# Substitutions in a minibinder against a Cupin 2 barrel protein

The target was a Cupin 2 conserved barrel domain protein from Flavobacteriales.

Target sequence: MAEIKHLNSLHRTDKQLSVSILFEGKEGVTRSLYLKKDGLLPEHTTAIPAVLLCVTGKVTYEDEKGCQVVLEPGNFQNIEPNIKHWVKSFEDSQLLLMK

Starting binder sequence: SEEEIEKLLEKLYERYVASGGKFSFSAAVRKVLAEFREMNPDIEDKQKLFVKAMSIMREIFKRLAKKYGDEGVAKFYDRFVDNMIELFASDDDD

Backbone model:
């Protein structure tokens, strides 16, 4: 049975960073990310292309190639495979990571 | 040692391929992170340990991709990394 849910119900807000699966399909996974103000998703790489979408709040996406962009609600950034990147939040932020 | 982690990741990948979809990434990640913690007893900062682990794993998975093929290893690595981030974000990484 379908029911109405909110992304914030997937997260504990007592952490600087919270990650939860929103949807797991046969081929890919969409994860919900919550960062408190001044939070950090530390540097790492991905092996496949991804999209990072800002739902609420305001964050930076930065990578080792010198990309530095601000994501506000509705903005999204393509993440290239094998490029080291990290995300910092200016305020409490809800993001989606789609693969 | 880094060599031991590579052998562990290779064994885990082979189990993943053979599993038919019944592979626990959560359990696999906990094993690998435990090895990284044992290798780096002087690193108390959770973030520093995570960054170091991700750097080493990036190189190991490049080698595994050459041995087993890019496509399969990339899917495994992607799921592995996502679960490492999830565990890093939790309180129960001990």
């Amino acid at each position: 049975m379908a029911e109405i849910k909110h992304l914030n119900s997937l997260h504990r807000t007592d952490k600087q960073l919270s990650v939860s699966i929103l949807f797991e399909g046969k081929e890919g996974v969409t994860r919900s990310l919550y960062l408190k103000k001044d939070g950090l998703l530390p540097e790492h790489t991905t092996a496949i292309p991804a999209v990072l979408l800002c739902v609420t709040g305001k964050v930076t996406y930065e990578d080792e190639k010198g990309c530095q962009v601000v994501l506000e609600p509705g903005n999204f950034q393509n993440i290239e495979p094998n490029i080291k990147h990290w995300v910092k939040s200016f305020e409490d932020s809800q993001l989606l990571l789609m693969k | 040692s880094e060599e031991e982690i590579e052998k562990l990741l290779e064994k885990l990948y082979e189990r993943y391929v053979a599993s038919g979809g019944k592979f626990s990434f959560s359990a696999a990640v906990r094993k690998v992170l435990a090895e990284f913690r044992e290798m780096n007893p002087d690193i108390e900062d959770k973030q520093k340990l995570f960054v170091k682990a991700m750097s080493i794993m990036r190189e190991i998975f490049k080698r595994l991709a050459k041995k087993y093929g890019d496509e399969g290893v990339a899917k495994f690595y992607d799921r592995f990394v996502d679960n490492m981030i999830e565990l890093f974000a939790s309180d129960d990484d001990d």

Nothing was measured in a laboratory: every structure and outcome below was a computational prediction.

## Val51 to Ile and Phe88 to Tyr

Binder Val51, in helix 3, rested against target Glu43, while Phe88, in helix 4, lay against target Leu17 and Pro42. With both substitutions, the modelled interaction got much stronger, and this mutant became the working design.

Ile51 reached target Pro42 as well as Glu43, Tyr88 kept the old ring's partners, and binder Phe50 gained contact with target His44. Fuller packing around Pro42 probably helped, although the pair did not separate each substitution's share.

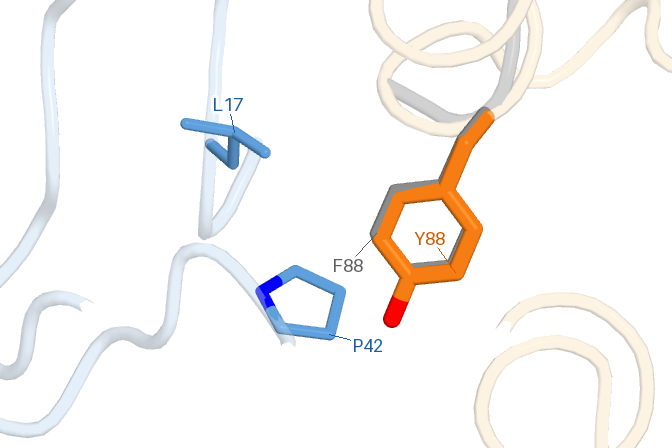
Phe88 to Tyr, with the old side chain in gray, the new one in orange, and target Leu17 and Pro42 in blue. Only one of the repeated predictions is pictured each time, with dashes for its possible hydrogen bonds; the discussion ignores those that don't recur across predictions.

## Gln47 to Thr, Lys75 to Arg and Asp78 to Ser

Gln47, in helix 3, touched target Leu40. In helix 4, Lys75 had no steady partner, and Asp78 met target Ile48 and formed a salt bridge with Lys99. The mutant came out ahead in the prediction, and all three substitutions were kept.

Thr47 met target Pro42, Arg75 grazed target Glu27, and Ser78 hydrogen-bonded to target Thr46 and Lys99 while staying against Ile48. Binder Ala74 and Asp82 gained packing against target Ala47 and Lys99, respectively. A smaller side chain at 78 may have let the helix settle closer.

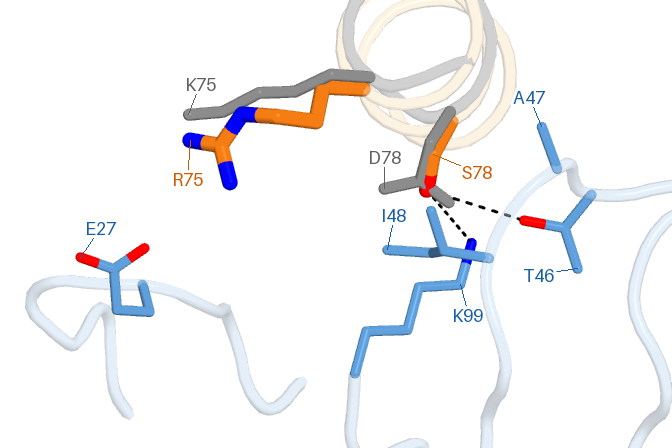
Asp78 to Ser and Lys75 to Arg, with target Glu27, Thr46, Ile48 and Lys99.

## Ser90 to Glu and Asp91 to Ala

Ser90, at the end of helix 4, made a backbone hydrogen bond to target Lys15, which the binder's loop residue Asp91 only brushed. The pair was expected to help and joined the working design.

Glu90 and Ala91 made those same contacts, while binder Thr47 left target Pro42. The contacts did not explain the gain.

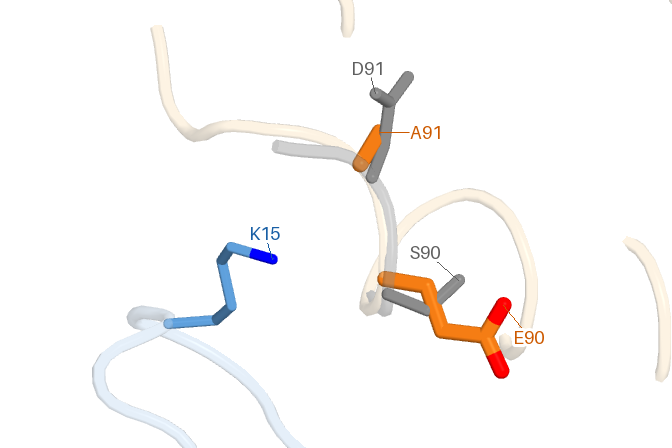
Ser90 to Glu and Asp91 to Ala, with target Lys15.

## Arg58 to Tyr and Glu86 to Lys

Arg58, in helix 3, touched the target at Thr45, formed a salt bridge with Glu64, hydrogen-bonded to the Asn82 backbone and lay near the like-charged Lys84. Binder Glu86, in helix 4, touched target Val19 and paired with Arg31. The modelled interaction got weaker, so neither substitution was kept.

Tyr58 lay against target Thr45 and Asn82 without arginine's polar bonds, and Lys86 only grazed Val19. Lost charge pairing at either site could have been responsible.

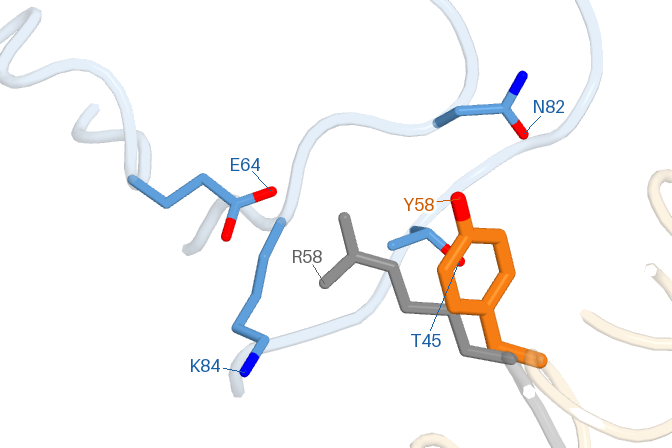
Arg58 to Tyr, with target Thr45, Glu64, Asn82 and Lys84.

## Glu86 to Gln and Ala91 to Pro

This mutant neutralized Glu86, the partner of target Arg31, and replaced Ala91, which skimmed target Lys15. It fell far behind in the prediction and was dropped.

Gln86 lost the salt bridge. Pro91 pressed against Lys15, but binder Glu90 lost its backbone hydrogen bond there, perhaps because proline restricted the neighboring backbone.

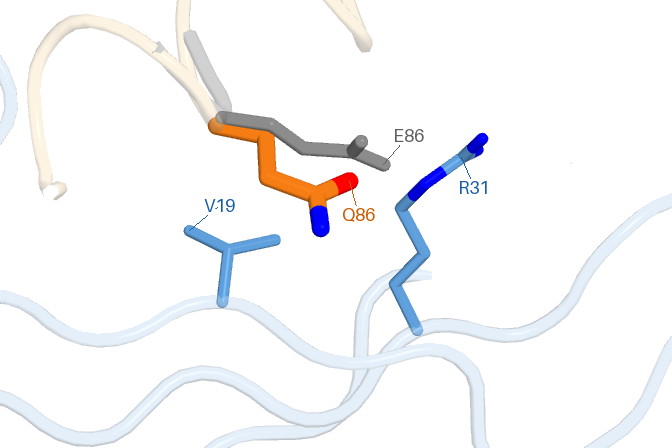
Glu86 to Gln, with target Val19 and Arg31.

## Val81 to Gln, Ala91 to Leu and Asp92 to Asn

Val81, in helix 4, lightly touched target His44 and Thr45, and the binder's Ala91 and Asp92 brushed target Lys15. The substitutions were expected to hurt greatly and were not kept.

Gln81 hydrogen-bonded to the target backbone at Thr45 and Ala47 and met Thr46. Leu91 found no steady partner, and Asn92 grazed target Gln16. Binder Phe50 lost target His44, and Arg58 lost its salt bridge, suggesting that the new bonds came at the expense of the surrounding fit.

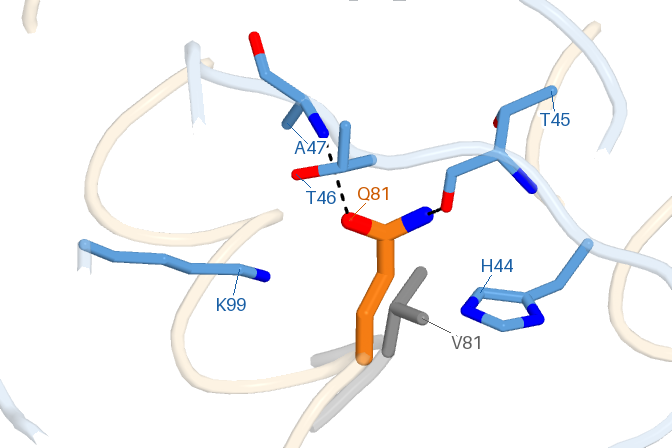
Val81 to Gln, with target His44, Thr45, Thr46 and Ala47.

## Ser78 to Gln, Glu86 to Gln and Tyr88 to Glu

Ser78 lay against target Ile48, Glu86 against target Val19 and Arg31, and Tyr88 against target Leu17 and Pro42. Replacing them made the modelled interaction much weaker, and the working design stood.

Gln78 retained Ile48, but Gln86 lost the salt bridge and Glu88 lost Leu17. Binder Phe50 and Ile85 also parted from target His44 and Leu41, respectively. A carboxylate was probably a poor replacement for a ring on this nonpolar patch.

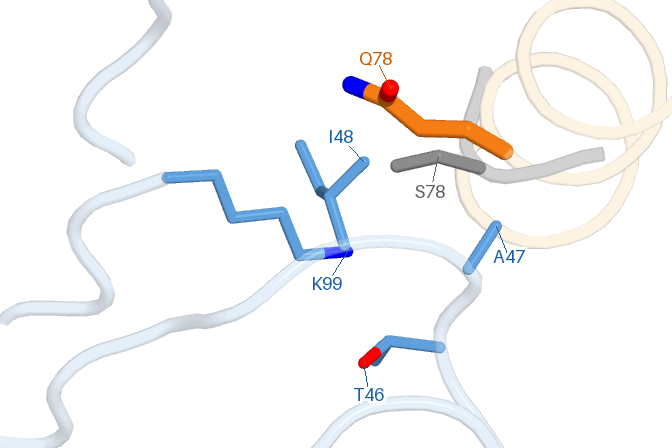
Ser78 to Gln, with target Thr46, Ala47, Ile48 and Lys99.

## Arg58 to Met, Ala74 to Phe and Tyr88 to Phe

Arg58 made polar bonds to target Glu64 and Asn82, Ala74 in helix 4 touched target Ala47, and Tyr88 covered target Leu17 and Pro42. The mutant came out behind in the prediction and was set aside.

Both phenylalanines kept their predecessors' partners, but Met58 touched only target Thr45, and binder Glu90 lost its bond to target Lys15. The missing polar contacts may have contributed.

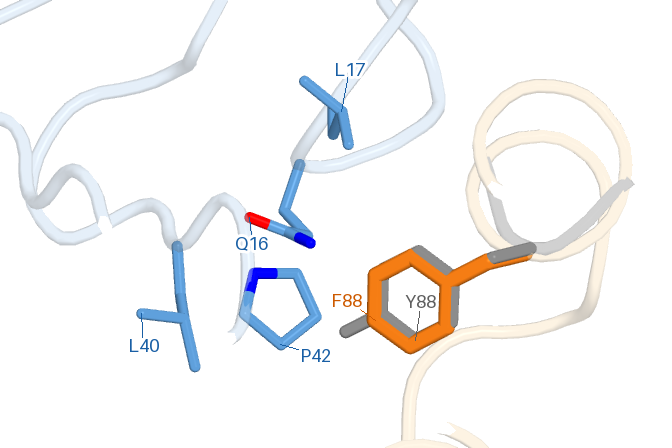
Tyr88 to Phe, with target Gln16, Leu17, Leu40 and Pro42.

## Phe50 to Lys and Ala74 to Val

Phe50, in helix 3, lay across target Pro42 and His44, and Ala74 faced target Ala47. Predicted binding weakened sharply, and the pair was discarded.

The binder could not be placed reliably, leaving its new contacts unknown. Putting a charge at an aromatic packing site, or crowding Ala47 with a branched side chain, might have disrupted the fit.

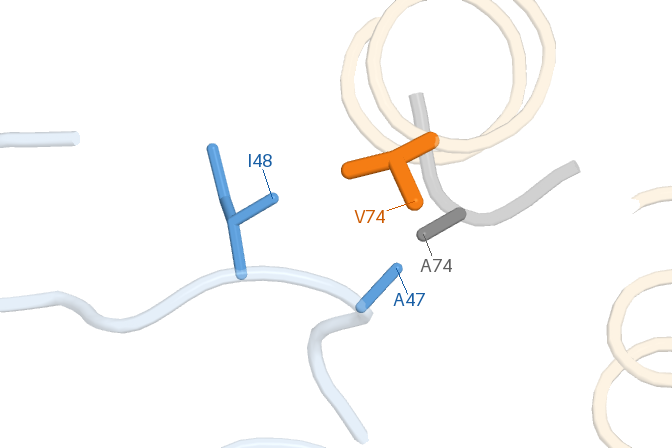
Ala74 to Val, with target Ala47 and Ile48.

## Glu86 to Tyr, Ala89 to Asp and Ala91 to Gly

Glu86 paired with target Arg31, Ala89 in helix 4 touched target Leu17, and Ala91 grazed target Lys15. This mutant trailed far behind in the prediction and was not retained.

Tyr86 kept only target Val19, Asp89 traded Leu17 for a salt bridge with Lys15, and Gly91 had no steady contact. Binder Glu90 lost its backbone bond. The new salt bridge apparently could not repay these losses.

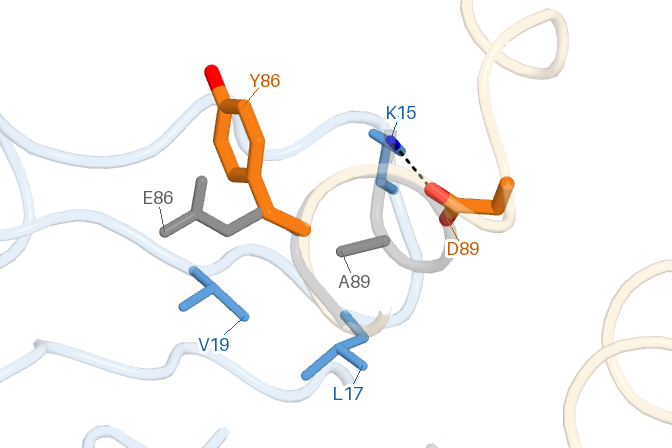
Ala89 to Asp and Glu86 to Tyr, with the old binder laid onto the new pose beside target Lys15, Leu17 and Val19.

## Val32 to Ile and Arg58 to Tyr

Val32, in helix 2, had no steady target contact, whereas Arg58 engaged target Thr45, Glu64 and Asn82. The modelled interaction was essentially unchanged, and the working design stayed.

Ile32 also lacked a partner, Tyr58 rested against Thr45 and Asn82, and binder Tyr77 lost its hydrogen bond to Thr45. Ring packing may have compensated for arginine's bonds. By inference, Glu86 to Lys was the likelier liability in the earlier Tyr58 mutant.

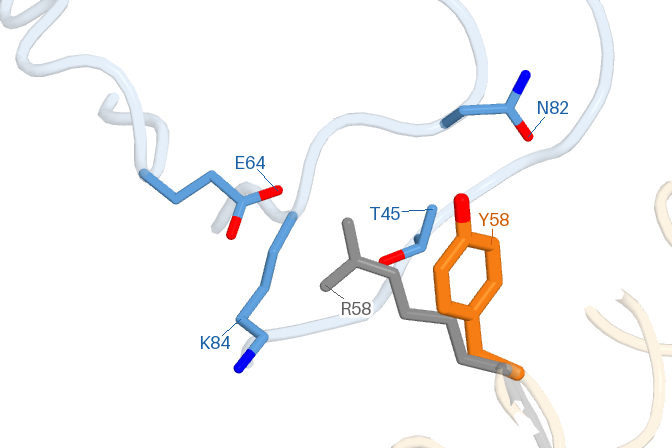
Arg58 to Tyr, with target Thr45, Glu64, Asn82 and Lys84.

## Ile51 to Val and Asp93 to Ser

Ile51 touched target Pro42 and Glu43. Asp93, in the binder's terminal loop, lay against target Lys15 and Gln16 and hydrogen-bonded to the latter's backbone. The pair was expected to hurt and was left out.

Val51 no longer reached Pro42, and Ser93 had no steady partner. Either loss could have accounted for the decline.

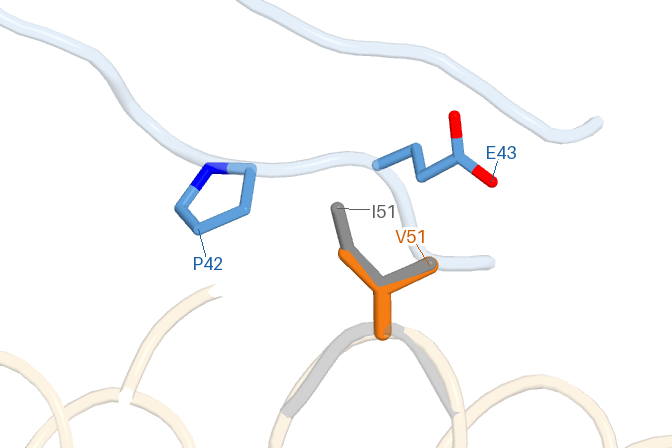
Ile51 to Val, with target Pro42 and Glu43.

## Ile51 to Leu and Tyr88 to Trp

Ile51 and Tyr88 both touched target Pro42, along with Glu43 and Leu17, respectively. The modelled interaction became far weaker, and neither substitution was carried forward.

Leu51 kept only Glu43, while Trp88 retained both partners. Despite gains elsewhere, including a salt bridge from binder Arg79 to target Glu24, the binder lost its Phe50 contact with His44, its Glu86 salt bridge and its Glu90 backbone bond. Altered branching or the larger ring may have shifted the helices.

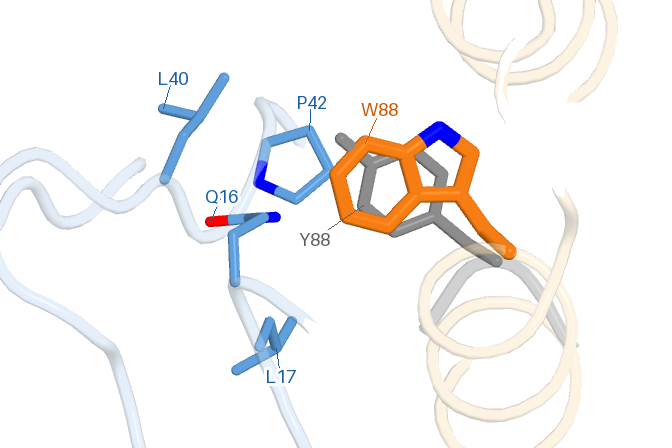
Tyr88 to Trp, with target Gln16, Leu17, Leu40 and Pro42.

## Ile51 to Leu and Ala91 to Tyr

Ile51 spanned target Pro42 and Glu43, and Ala91 skimmed target Lys15. The prediction put this mutant far behind, leaving the working design in place.

Leu51 again missed Pro42, and Tyr91 found no steady contact. Both leucine mutants and the valine reversion lost Pro42, suggesting that isoleucine's shape mattered, although each carried a second substitution.

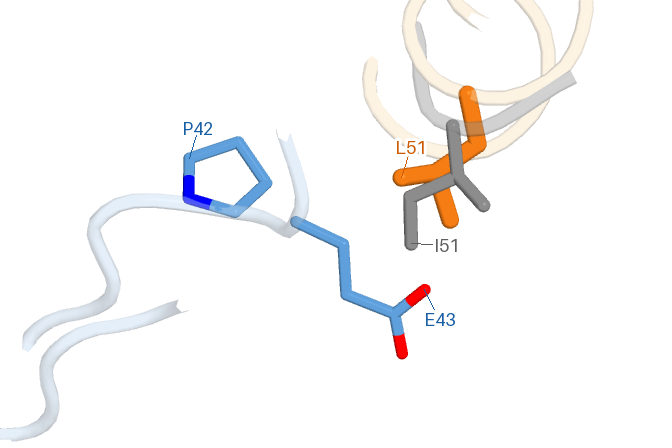
Ile51 to Leu, with target Pro42 and Glu43.

## Ile85 to Tyr and Ala89 to Thr

In helix 4, Ile85 nestled against target Leu41 and His44, and Ala89 against target Leu17. Enlarging both was expected to hurt severely, and the mutant was dropped.

No dependable binding arrangement emerged, so contacts could not explain the result. Overfilling a snug surface was one possibility.

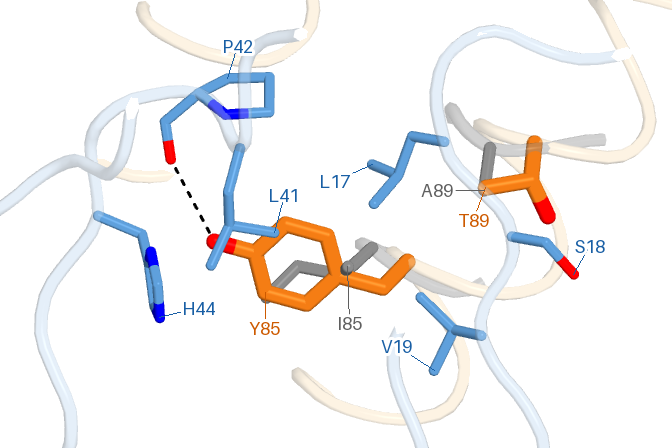
Ile85 to Tyr and Ala89 to Thr, with target Leu17, Val19, Leu41 and His44.

## Arg58 to Tyr, Tyr77 to Gln and Glu86 to Lys

Arg58 and Glu86 formed salt bridges with target Glu64 and Arg31, respectively. Tyr77, in helix 4, hydrogen-bonded to target Thr45 and touched Ala47. The mutant came out about level in the prediction and was not adopted.

Tyr58 met target Thr45 and Asn82, Gln77 kept Ala47, and Lys86 hydrogen-bonded to the backbone of target Val19. Binder Arg79 paired with target Glu24. Only Tyr77 to Gln distinguished this from the earlier Tyr58 and Lys86 mutant, so it apparently offset that deficit, perhaps by permitting a small repositioning.

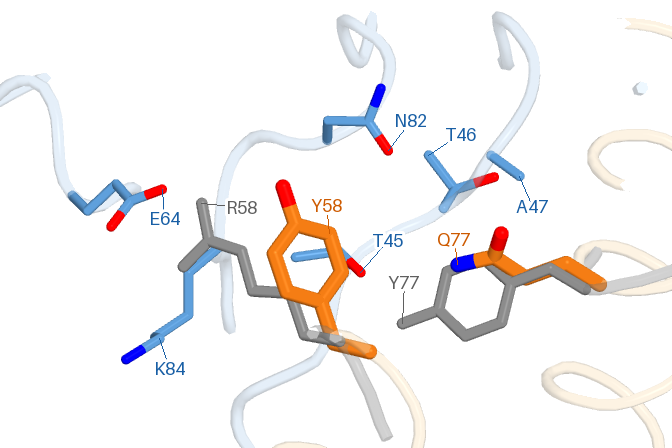
Arg58 to Tyr and Tyr77 to Gln, with target Thr45, Ala47, Glu64 and Asn82.

## The final design and what the target favored

The best design carried Gln47 to Thr, Val51 to Ile, Lys75 to Arg, Asp78 to Ser, Phe88 to Tyr, Ser90 to Glu and Asp91 to Ala. It came out far ahead of the start, with a confidently predicted interface.

Final binder sequence: SEEEIEKLLEKLYERYVASGGKFSFSAAVRKVLAEFREMNPDIEDKTKLFIKAMSIMREIFKRLAKKYGDEGVARFYSRFVDNMIELYAEADDD

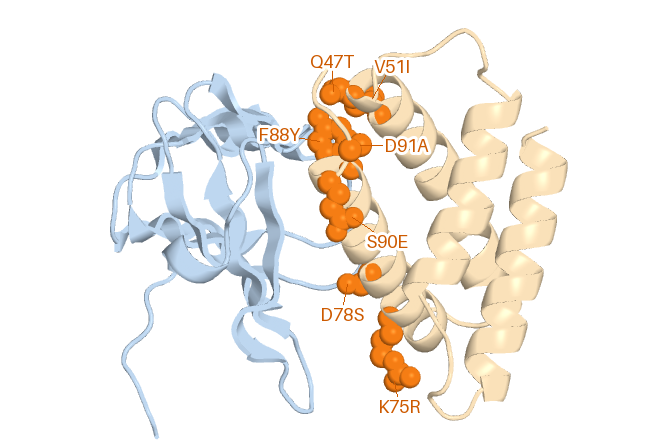
The whole final complex, with the target pale blue, the binder pale orange and side chains that differ from the start as orange spheres.

The predictions favored closely fitted packing from helices 3 and 4 around target Leu17, Leu41, Pro42 and His44. The binder supplied it with aromatic Phe50 and Tyr88, branched Ile51 and Ile85, flexible Met54 and small Ala89. Small Ala74 and Ser78 suited the target loop at Ala47 and Ile48.

Around this core, the favored design placed acidic Asp82 and Glu86 against target Arg31, with Asp82 also reaching Lys99. The binder's Glu90 backbone and Asp93 held target Lys15 and Gln16. Binder Arg58 paired with target Glu64, though tyrosine was tolerated there, and the Glu86 salt bridge was dispensable in one combination.

The predictions disfavored mutants with charges at binder positions 50, 88 or 89, extra bulk at 74, 81, 85 or 88, or replacements for Ile51 or Ala91. Because substitutions always came in groups, these cautions remained inferences. New hydrogen bonds or salt bridges generally did not rescue mutants that disturbed the central packing.